# Nanobody design against a DUF3224 domain-containing protein

The target is a DUF3224 domain-containing protein from Paraglaciecola.

Target sequence: MQNLTGQFQIKDWQETTQSEYEEGKRSLAKVKLEYSGDIVGTSDLQYLLSYQADGSAEFVGFETIQASVNDISGYLILRHLGQFVNGVASSQFEIIQSSIDDNLIGLKGDFTSGENGVAGYTIHLN

Starting nanobody, numbered sequentially along the chain: QVQLVESGGGLVQAEGSLRLSCLVSGDVFSSSSIGWYRQAPGKQREFVARISYRGRIEYADSVRGRFTISKDNSKKTLYLQMGSLQPEDTAVYYCRLDFFSSYWGQGTQVTVSS

Modelled complex:
Amino acid sequence: MQNLTGQFQIKDWQETTQSEYEEGKRSLAKVKLEYSGDIVGTSDLQYLLSYQADGSAEFVGFETIQASVNDISGYLILRHLGQFVNGVASSQFEIIQSSIDDNLIGLKGDFTSGENGVAGYTIHLN
Amino acid sequence: QVQLVESGGGLVQAEGSLRLSCLVSGDVFSSSSIGWYRQAPGKQREFVARISYRGRIEYADSVRGRFTISKDNSKKTLYLQMGSLQPEDTAVYYCRLDFFSSYWGQGTQVTVSS
Repeated sequence: MQNLTGQFQIKDWQETTQSEYEEGKRSLAKVKLEYSGDIVGTSDLQYLLSYQADGSAEFVGFETIQASVNDISGYLILRHLGQFVNGVASSQFEIIQSSIDDNLIGLKGDFTSGENGVAGYTIHLN
Repeated sequence: QVQLVESGGGLVQAEGSLRLSCLVSGDVFSSSSIGWYRQAPGKQREFVARISYRGRIEYADSVRGRFTISKDNSKKTLYLQMGSLQPEDTAVYYCRLDFFSSYWGQGTQVTVSS
């Protein structure tokens, strides 16, 4: 079985500053995404972001994808650990829950953002 | 959804001035680094100026002293005041916003005649 690949598009981003510090801030973002490729669907996620003074950030979060994978519909829960540097966001994530296929649970993947709110993702099947 | 719309370009004589604007939609402006890039015919897109979300400003050497970048958070608008324009400044000027992703506007043409 090959890796699952595709793209997602940011559809909505609502971010609220939680704390401010001398050299940065912490924010909570509520985000909606639209997935295409091997995963098709929509997701809601929450990121907790720690911004540096230069605008780079590190973030963690959970994502619920309402998805179809291989024509099987259900949900996936992902746990993200990522960073945003110089206009590029990337994350290493793990599927921690699945109603689609138990074999997806525990798989790791990643995404890297491109332009205009689009990112490429890969889920590794080995 | 984040969108960027540039305006204010046009034809101007050498030594003239123009002011570009970039209107940003979406509730991301206060956490974003935002700036200007330009692309002349046959050349790669190059950095012009940027403001970090905390207000730190950076200019390319070729425009320092002639261009002034500023923003108005309440209007979600980025500005580029261009003075002492030369034919070499002729390019399509793009607004770029860095927030989770790099976002680009469609560009606005600036043409400087001799």

Every structure and binding effect described here is a prediction, and nothing has been measured.

1. We begin with Ser31Thr, in the binder's CDR1, and our calculations indicate that it is about neutral toward complex formation. Serine hydrogen-bonds to target Lys25, whereas threonine only grazes it, and binder Ser101 also loses a hydrogen bond to the backbone of target Gly114. Neither bond seems essential. The starting design remains the incumbent, our best so far.

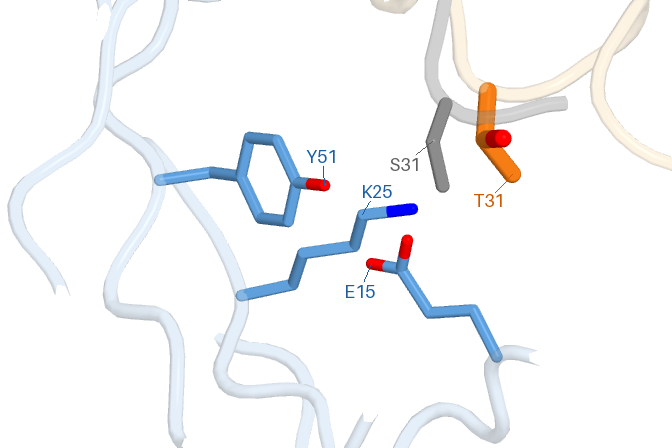
Ser31Thr near target Glu15, Lys25 and Tyr51, with the old side chain in gray, the new one in orange and target residues in blue. Dashes in these pictures mark polar contacts in a single prediction; some don't hold up in repeat predictions, and the text doesn't count them.

2. Bearing Tyr53Asp in CDR2, the binder is predicted to bind less strongly. The tyrosine lies against target Lys25, Tyr51 and Gly55 and hydrogen-bonds to the backbone of Gln52. Aspartate scarcely reaches Lys25 and Gly55, and binder Ser31 loses its bond to that lysine. A negative charge near a lysine apparently cannot replace the broad surface of a ring.

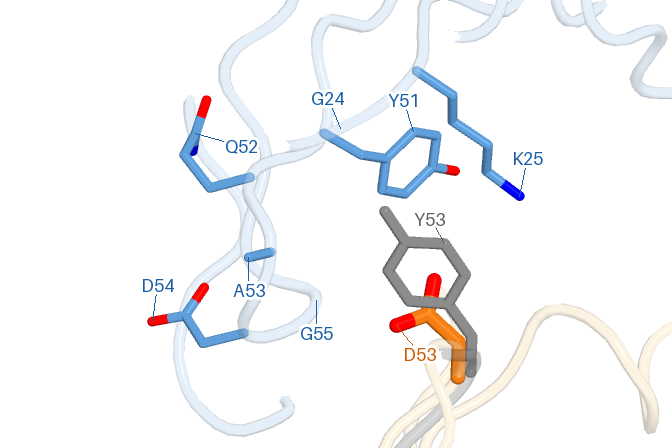
Tyr53Asp beside target Lys25 and the stretch from Tyr51 to Gly55.

3. After Tyr53Ser, the modelled interface is plausibly less stable. Serine keeps a hydroxyl but holds it much closer to the backbone, probably too close to reproduce the tyrosine's bond to target Gln52. No reliable pose emerges, so this explanation rests on chemistry alone.

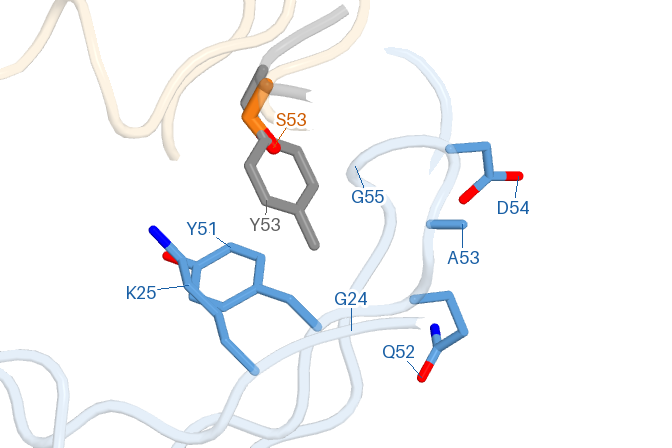
Tyr53Ser with target Lys25, Tyr51, Gln52 and Gly55.

4. Next is Tyr53Gln, which our calculations indicate disfavors complex formation. Glutamine is longer than serine and can form hydrogen bonds, but it has no aromatic face to lay against target Lys25 and Tyr51. That may be the cost, though the binder's placement is too uncertain to tell. We keep Tyr53.

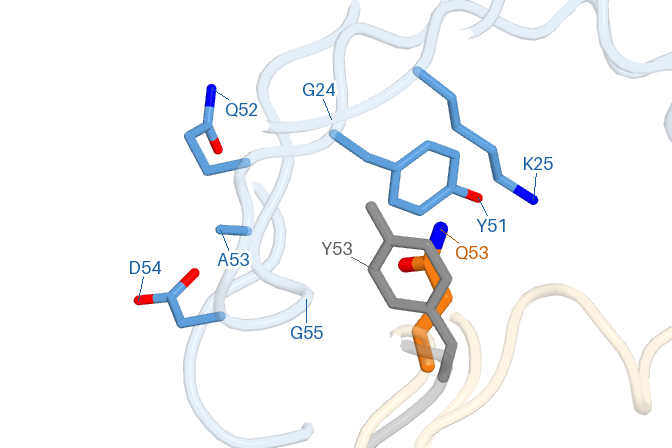
Tyr53Gln with target Gly24, Lys25 and Tyr51 through Gly55.

5. With Phe100Tyr in CDR3, the binder is expected to bind less strongly. The phenylalanine sits among target Phe8, Ile10, Trp13, Tyr47, Ala89 and Phe111, while its backbone hydrogen-bonds to Ala89 and Ser113. An added hydroxyl may be hard to accommodate in this largely hydrophobic pocket, but the variant gives no dependable structure to check.

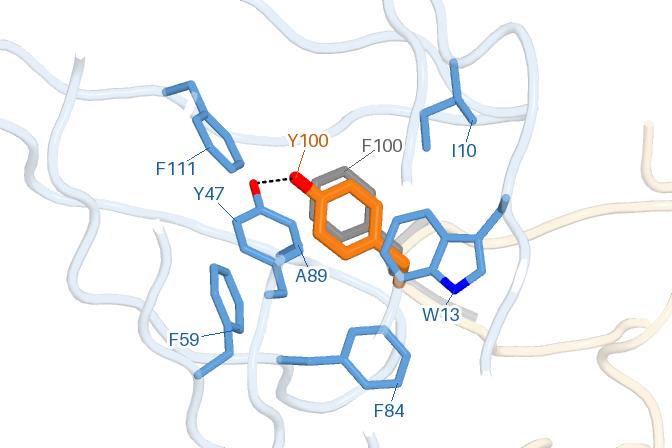
Phe100Tyr among target Ile10, Trp13, Tyr47, Ala89 and Phe111.

6. After Phe100Gly and Ser102Ala together, the computed interface is plausibly more stable. Glycine gives up the ring's packing and only brushes target Ile10, Trp13, Phe84 and Ala89. Binder Ala102 keeps the backbone-to-backbone bonds with target Gly87 and Asn116 and adds packing against Gly87. Elsewhere, binder Asp98 gains contact with target Phe84, while binder Ser31 and Ser101 lose their bonds to target Lys25 and Gly114, respectively. The contacts do not readily explain the gain. Perhaps a more flexible loop settles better, but we cannot credit either change alone. This variant becomes the incumbent.

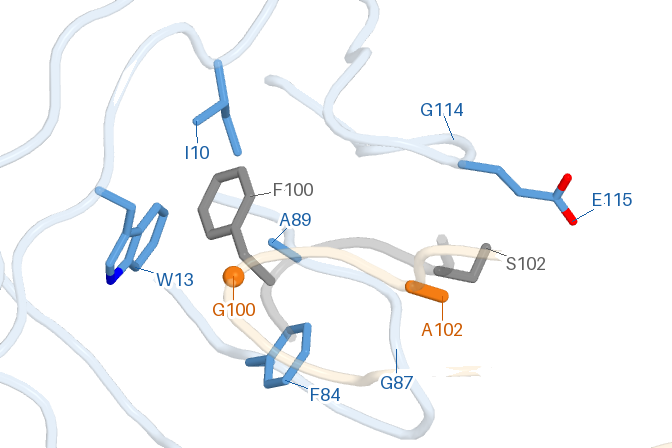
Phe100Gly and Ser102Ala with target Ile10, Trp13, Phe84, Gly87 and Ala89.

7. For Phe99Gln with Gly100Tyr, our calculations indicate less favorable complex formation. Binder Phe99 rests against target Trp13 and Glu15, and glutamine trades that packing for a hydrogen bond to Glu15. Binder Tyr100 refills the pocket, bonding to target Tyr47 and the backbone of Ala89, and binder Ser101 regains its bond to target Gly114. So a fuller pocket does not guarantee a better prediction. The cost could lie in the lost packing at 99, the tyrosine at 100, or both.

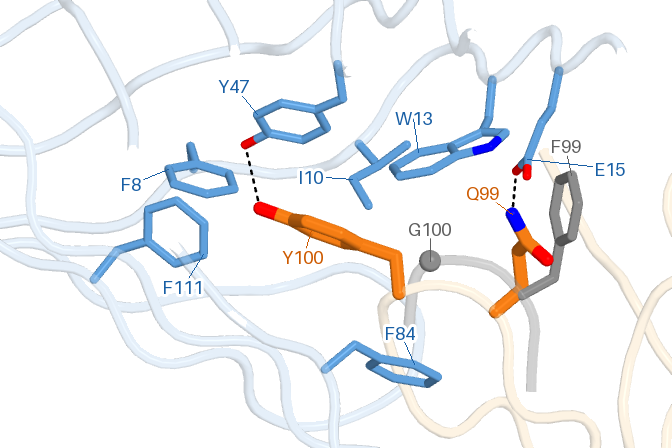
Phe99Gln and Gly100Tyr with target Ile10, Trp13, Glu15, Tyr47 and Phe111.

8. Bearing Tyr53Phe and Tyr103Leu, the binder is predicted to bind far less strongly. The first change keeps the ring but removes the hydroxyl, the likely partner of the target's Gln52 backbone. The second removes a CDR3 ring that lies over target Asn116 and Gly117. With two changes and no trustworthy pose, we cannot say which matters more.

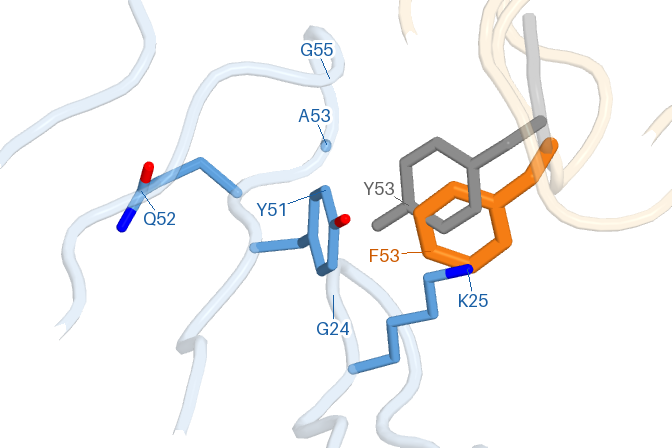
Tyr53Phe beside target Lys25, Tyr51, Gln52 and Gly55.

9. After Ser33Thr in CDR1, the modelled interface is plausibly more stable. Serine has no consistent contact with the target, and threonine only skims target Asp54 and Gly55. The new interactions appear mainly in CDR2: binder Ser52 bonds to the backbone of target Ala53 and packs against Asp54, and binder Arg56 meets Ala53 too. The extra methyl group may work indirectly, by positioning the neighboring loop. We carry Thr33 forward.

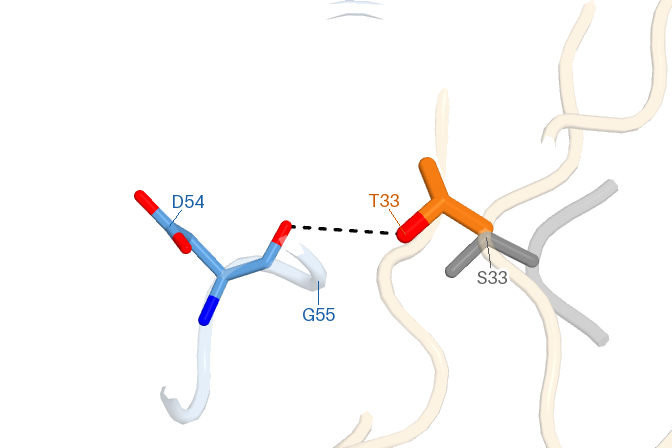
Ser33Thr near target Asp54 and Gly55.

10. We turn to Asp98Gly in CDR3, which our calculations indicate strongly disfavors complex formation. In the incumbent, the aspartate packs against target Phe84 and Gly87 and hydrogen-bonds to the Gly87 backbone. Glycine removes that side chain and may loosen a loop that already has glycine at 100. The variant cannot be placed on the target with confidence.

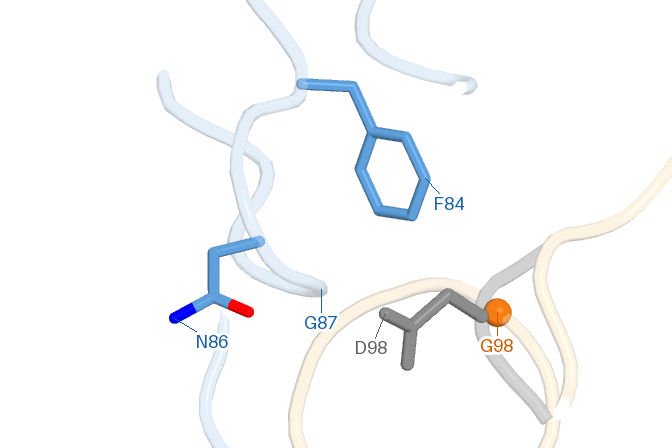
Asp98Gly laid onto the incumbent's pose, with target Phe84, Asn86 and Gly87.

11. With Asp98Ser, the binder is expected to bind far less strongly. Serine makes only glancing contact with target Phe84, Asn86 and Gly87. The losses extend to CDR2, where Tyr53 and Arg56 stop packing against target Ala53 and Arg54 loses its bond to the backbone of target Tyr21. Aspartate's reach and carboxylate seem to help seat the whole binder.

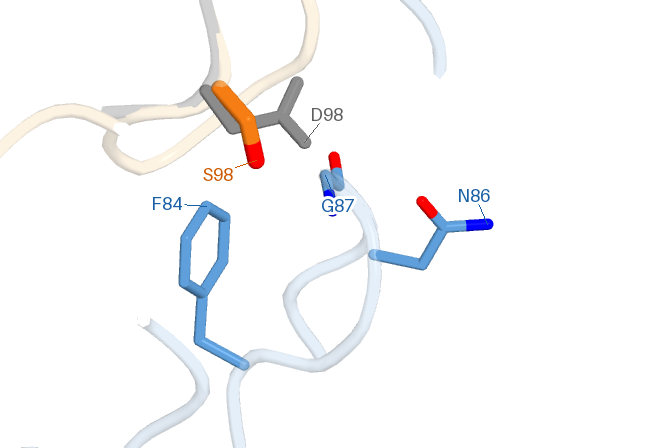
Asp98Ser with target Phe84, Asn86 and Gly87.

12. After Arg54Lys in CDR2, the computed interface is plausibly more stable. Arginine bonds to the backbones of target Tyr21 and Glu22 and rests against Ala53. Lysine gives up the Glu22 bond, keeps the rest and adds packing against target Gly24. Binder Arg50 also gains a hydrogen bond to target Asn86. The slimmer side chain may fit this spot better while preserving the positive charge. Lys54 joins the incumbent.

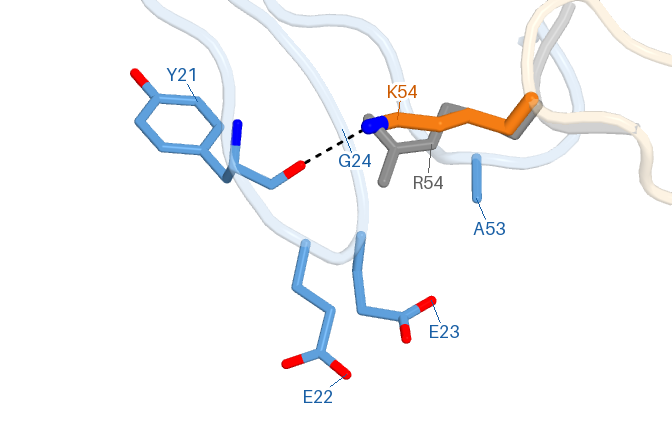
Arg54Lys with target Tyr21 through Gly24 and Ala53.

13. Now we combine Arg50Gln, Tyr53Gln and Arg56His, and our calculations indicate that they strongly disfavor complex formation. Position 50 loses its bond to target Asn86, and position 56 loses a salt bridge with target Glu23 and packing against Ala53. Binder Gln53 merely brushes the surface that tyrosine covers, and binder Lys54 also comes away from target Ala53. CDR2 seems to lose much of its hold, though we cannot divide the effect among the changes.

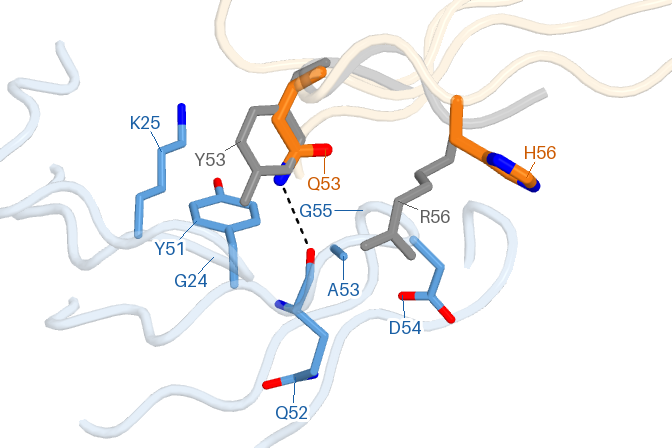
Tyr53Gln and Arg56His with target Gly24, Lys25 and Tyr51 through Gly55.

14. Bearing Arg50Tyr, Ser101Gly and Tyr103Asn, the binder is predicted to bind far less strongly. All three original side chains touch the target: Arg50 bonds to its Asn86, Ser101 bonds to the backbone of its Asn116 and Gly117, and Tyr103 lies against that same pair. A weakened grip on this target loop is a reasonable guess, but there is no reliable pose to support it.

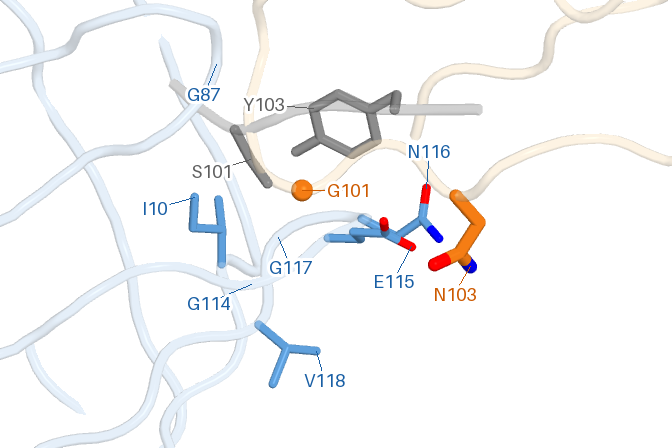
Ser101Gly and Tyr103Asn laid onto the incumbent's pose, with target Gly87 and Gly114 through Val118.

15. After Tyr53Gln alone, this time in the current incumbent, the modelled interface is plausibly far less stable. Glutamine keeps the hydrogen bond to the backbone of target Gln52 but loses the packing across Lys25, Tyr51, Gln52, Ala53 and Gly55. Binder Lys54 gains a salt bridge with target Glu20, while binder Arg56 loses its contacts with target Glu23 and Ala53. The hydrogen bond is apparently not enough without the ring.

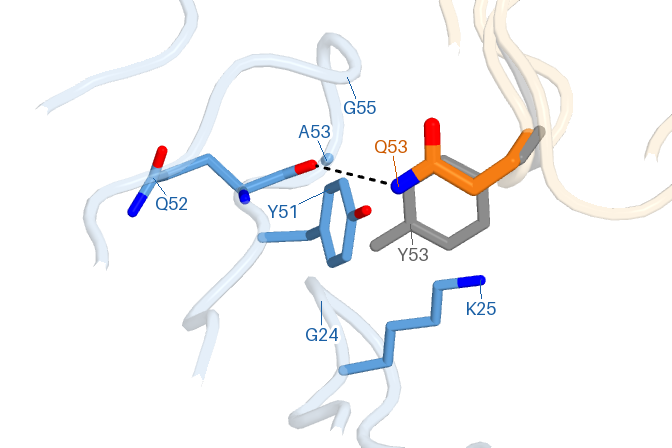
Tyr53Gln with target Lys25, Tyr51, Gln52, Ala53 and Gly55.

16. For Asp98Tyr, Gly100Met and Ser101Leu together, our calculations indicate much less favorable complex formation. Each change enlarges a CDR3 residue, and we lose the polar side chains that bond to the target backbone at Gly87, Asn116 and Gly117. Crowding and missing hydrogen bonds could both contribute, but the structure is too uncertain to distinguish them.

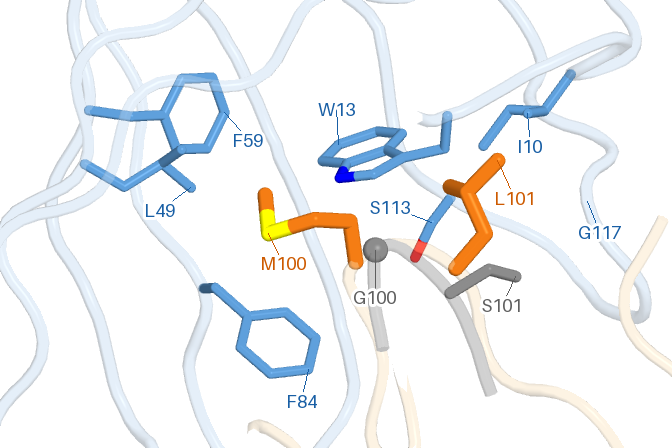
Gly100Met and Ser101Leu with target Ile10, Trp13, Phe84, Ser113 and Gly117.

17. With Ser52Asp in CDR2, the binder is expected to bind less strongly. Serine bonds to the backbone of target Ala53 and packs against Asp54, whereas aspartate only grazes Ala53. Binder Arg50 and Arg96 each lose a bond to target Asn86, and binder Lys54 swaps its packing against target Gly24 for a bond to the Glu22 backbone. Replacing a hydrogen-bond donor with a negative charge probably sits poorly beside target Asp54. We keep Ser52.

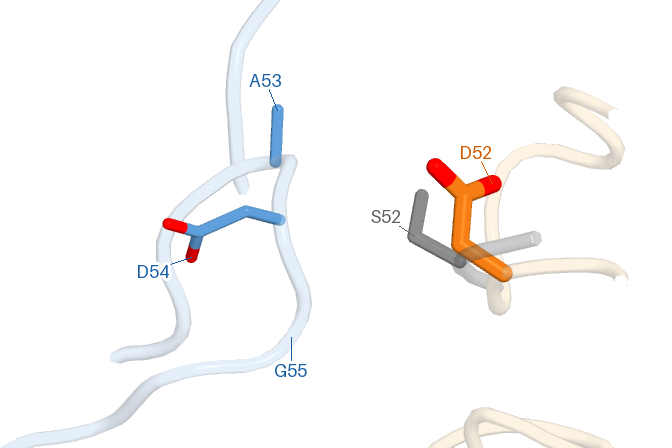
Ser52Asp beside target Ala53, Asp54 and Gly55.

18. After Val28Leu and Ser31Ile in CDR1, with Phe99Val in CDR3, the computed interface is plausibly more stable. Binder Leu28 reaches target Trp13, where valine had no lasting contact. Binder Ile31 packs against target Glu15 and bonds through its own backbone to Lys25, which serine hardly touched. Binder Val99 stays on target Trp13 but leaves Glu15. Meanwhile, binder Arg50 loses its bond to target Asn86, and binder Ser52 and Lys54 lose packing against target Asp54 and Gly24, respectively. Broader hydrophobic contact from CDR1 may outweigh these losses, although no change is tested alone. All three are carried forward.

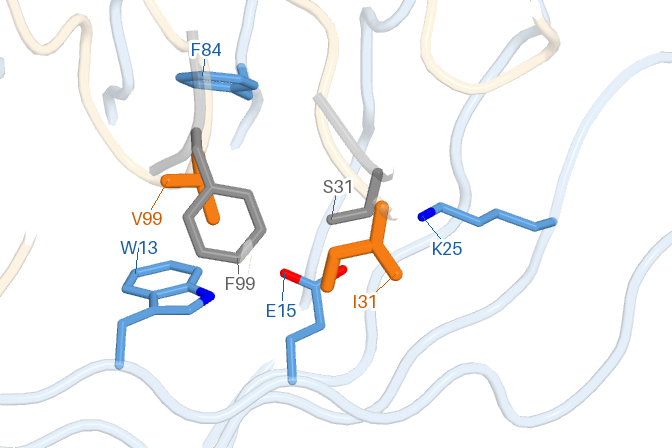
Ser31Ile and Phe99Val with target Trp13, Glu15, Lys25 and Phe84.

Variant 18 is the best design overall. It carries Val28Leu, Ser31Ile, Ser33Thr, Arg54Lys, Phe99Val, Phe100Gly and Ser102Ala. It is predicted to bind far better than the starting nanobody, and its interface is modelled with confidence.

Final sequence: QVQLVESGGGLVQAEGSLRLSCLVSGDLFSISTIGWYRQAPGKQREFVARISYKGRIEYADSVRGRFTISKDNSKKTLYLQMGSLQPEDTAVYYCRLDVGSAYWGQGTQVTVSS

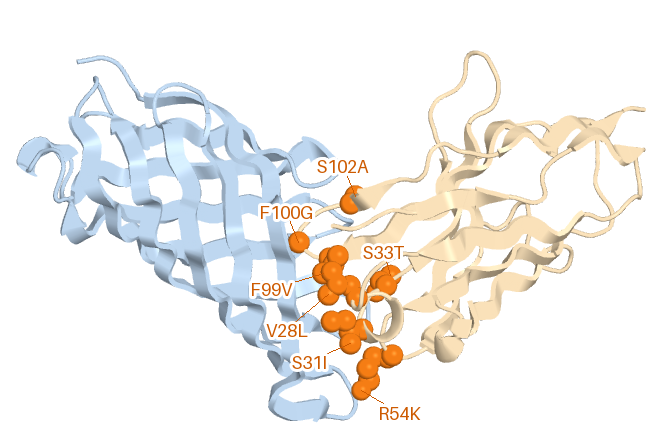
The whole final complex, with the target in pale blue, the binder in pale orange and the side chains that differ from the start as orange spheres.

So what does this target want from a binder? The clearest predicted preferences are at binder positions 53 and 98, where single changes isolate the effect. At 53 the predictions favor tyrosine, with its ring spread over target Lys25 and the Tyr51 to Gly55 turn and a hydrogen bond to the Gln52 backbone. At 98 they favor aspartate beside target Phe84. Around binder Tyr53, they prefer serine to aspartate at 52, lysine to arginine at 54, and threonine to serine at 33. Binder Arg56 supplies a salt bridge to target Glu23, though it is never changed alone.

Along the target strand carrying Trp13 and Glu15, the predictions favor aliphatic side chains at binder positions 28, 31 and 99, taken as a group. In CDR3 they favor the small pair Gly100 and Ala102, with Ser101 and Tyr103 retained against target Asn116 and Gly117. The binder's framework residues Arg45 and Trp104 engage target Glu115, but their contribution is untested.

The predictions argue against aspartate, serine or glutamine at binder position 53, glycine or serine at 98, and an acidic residue at 52. They also give no support to tyrosine at 100, even when it fills the hydrophobic pocket: the best design leaves that position without a side chain.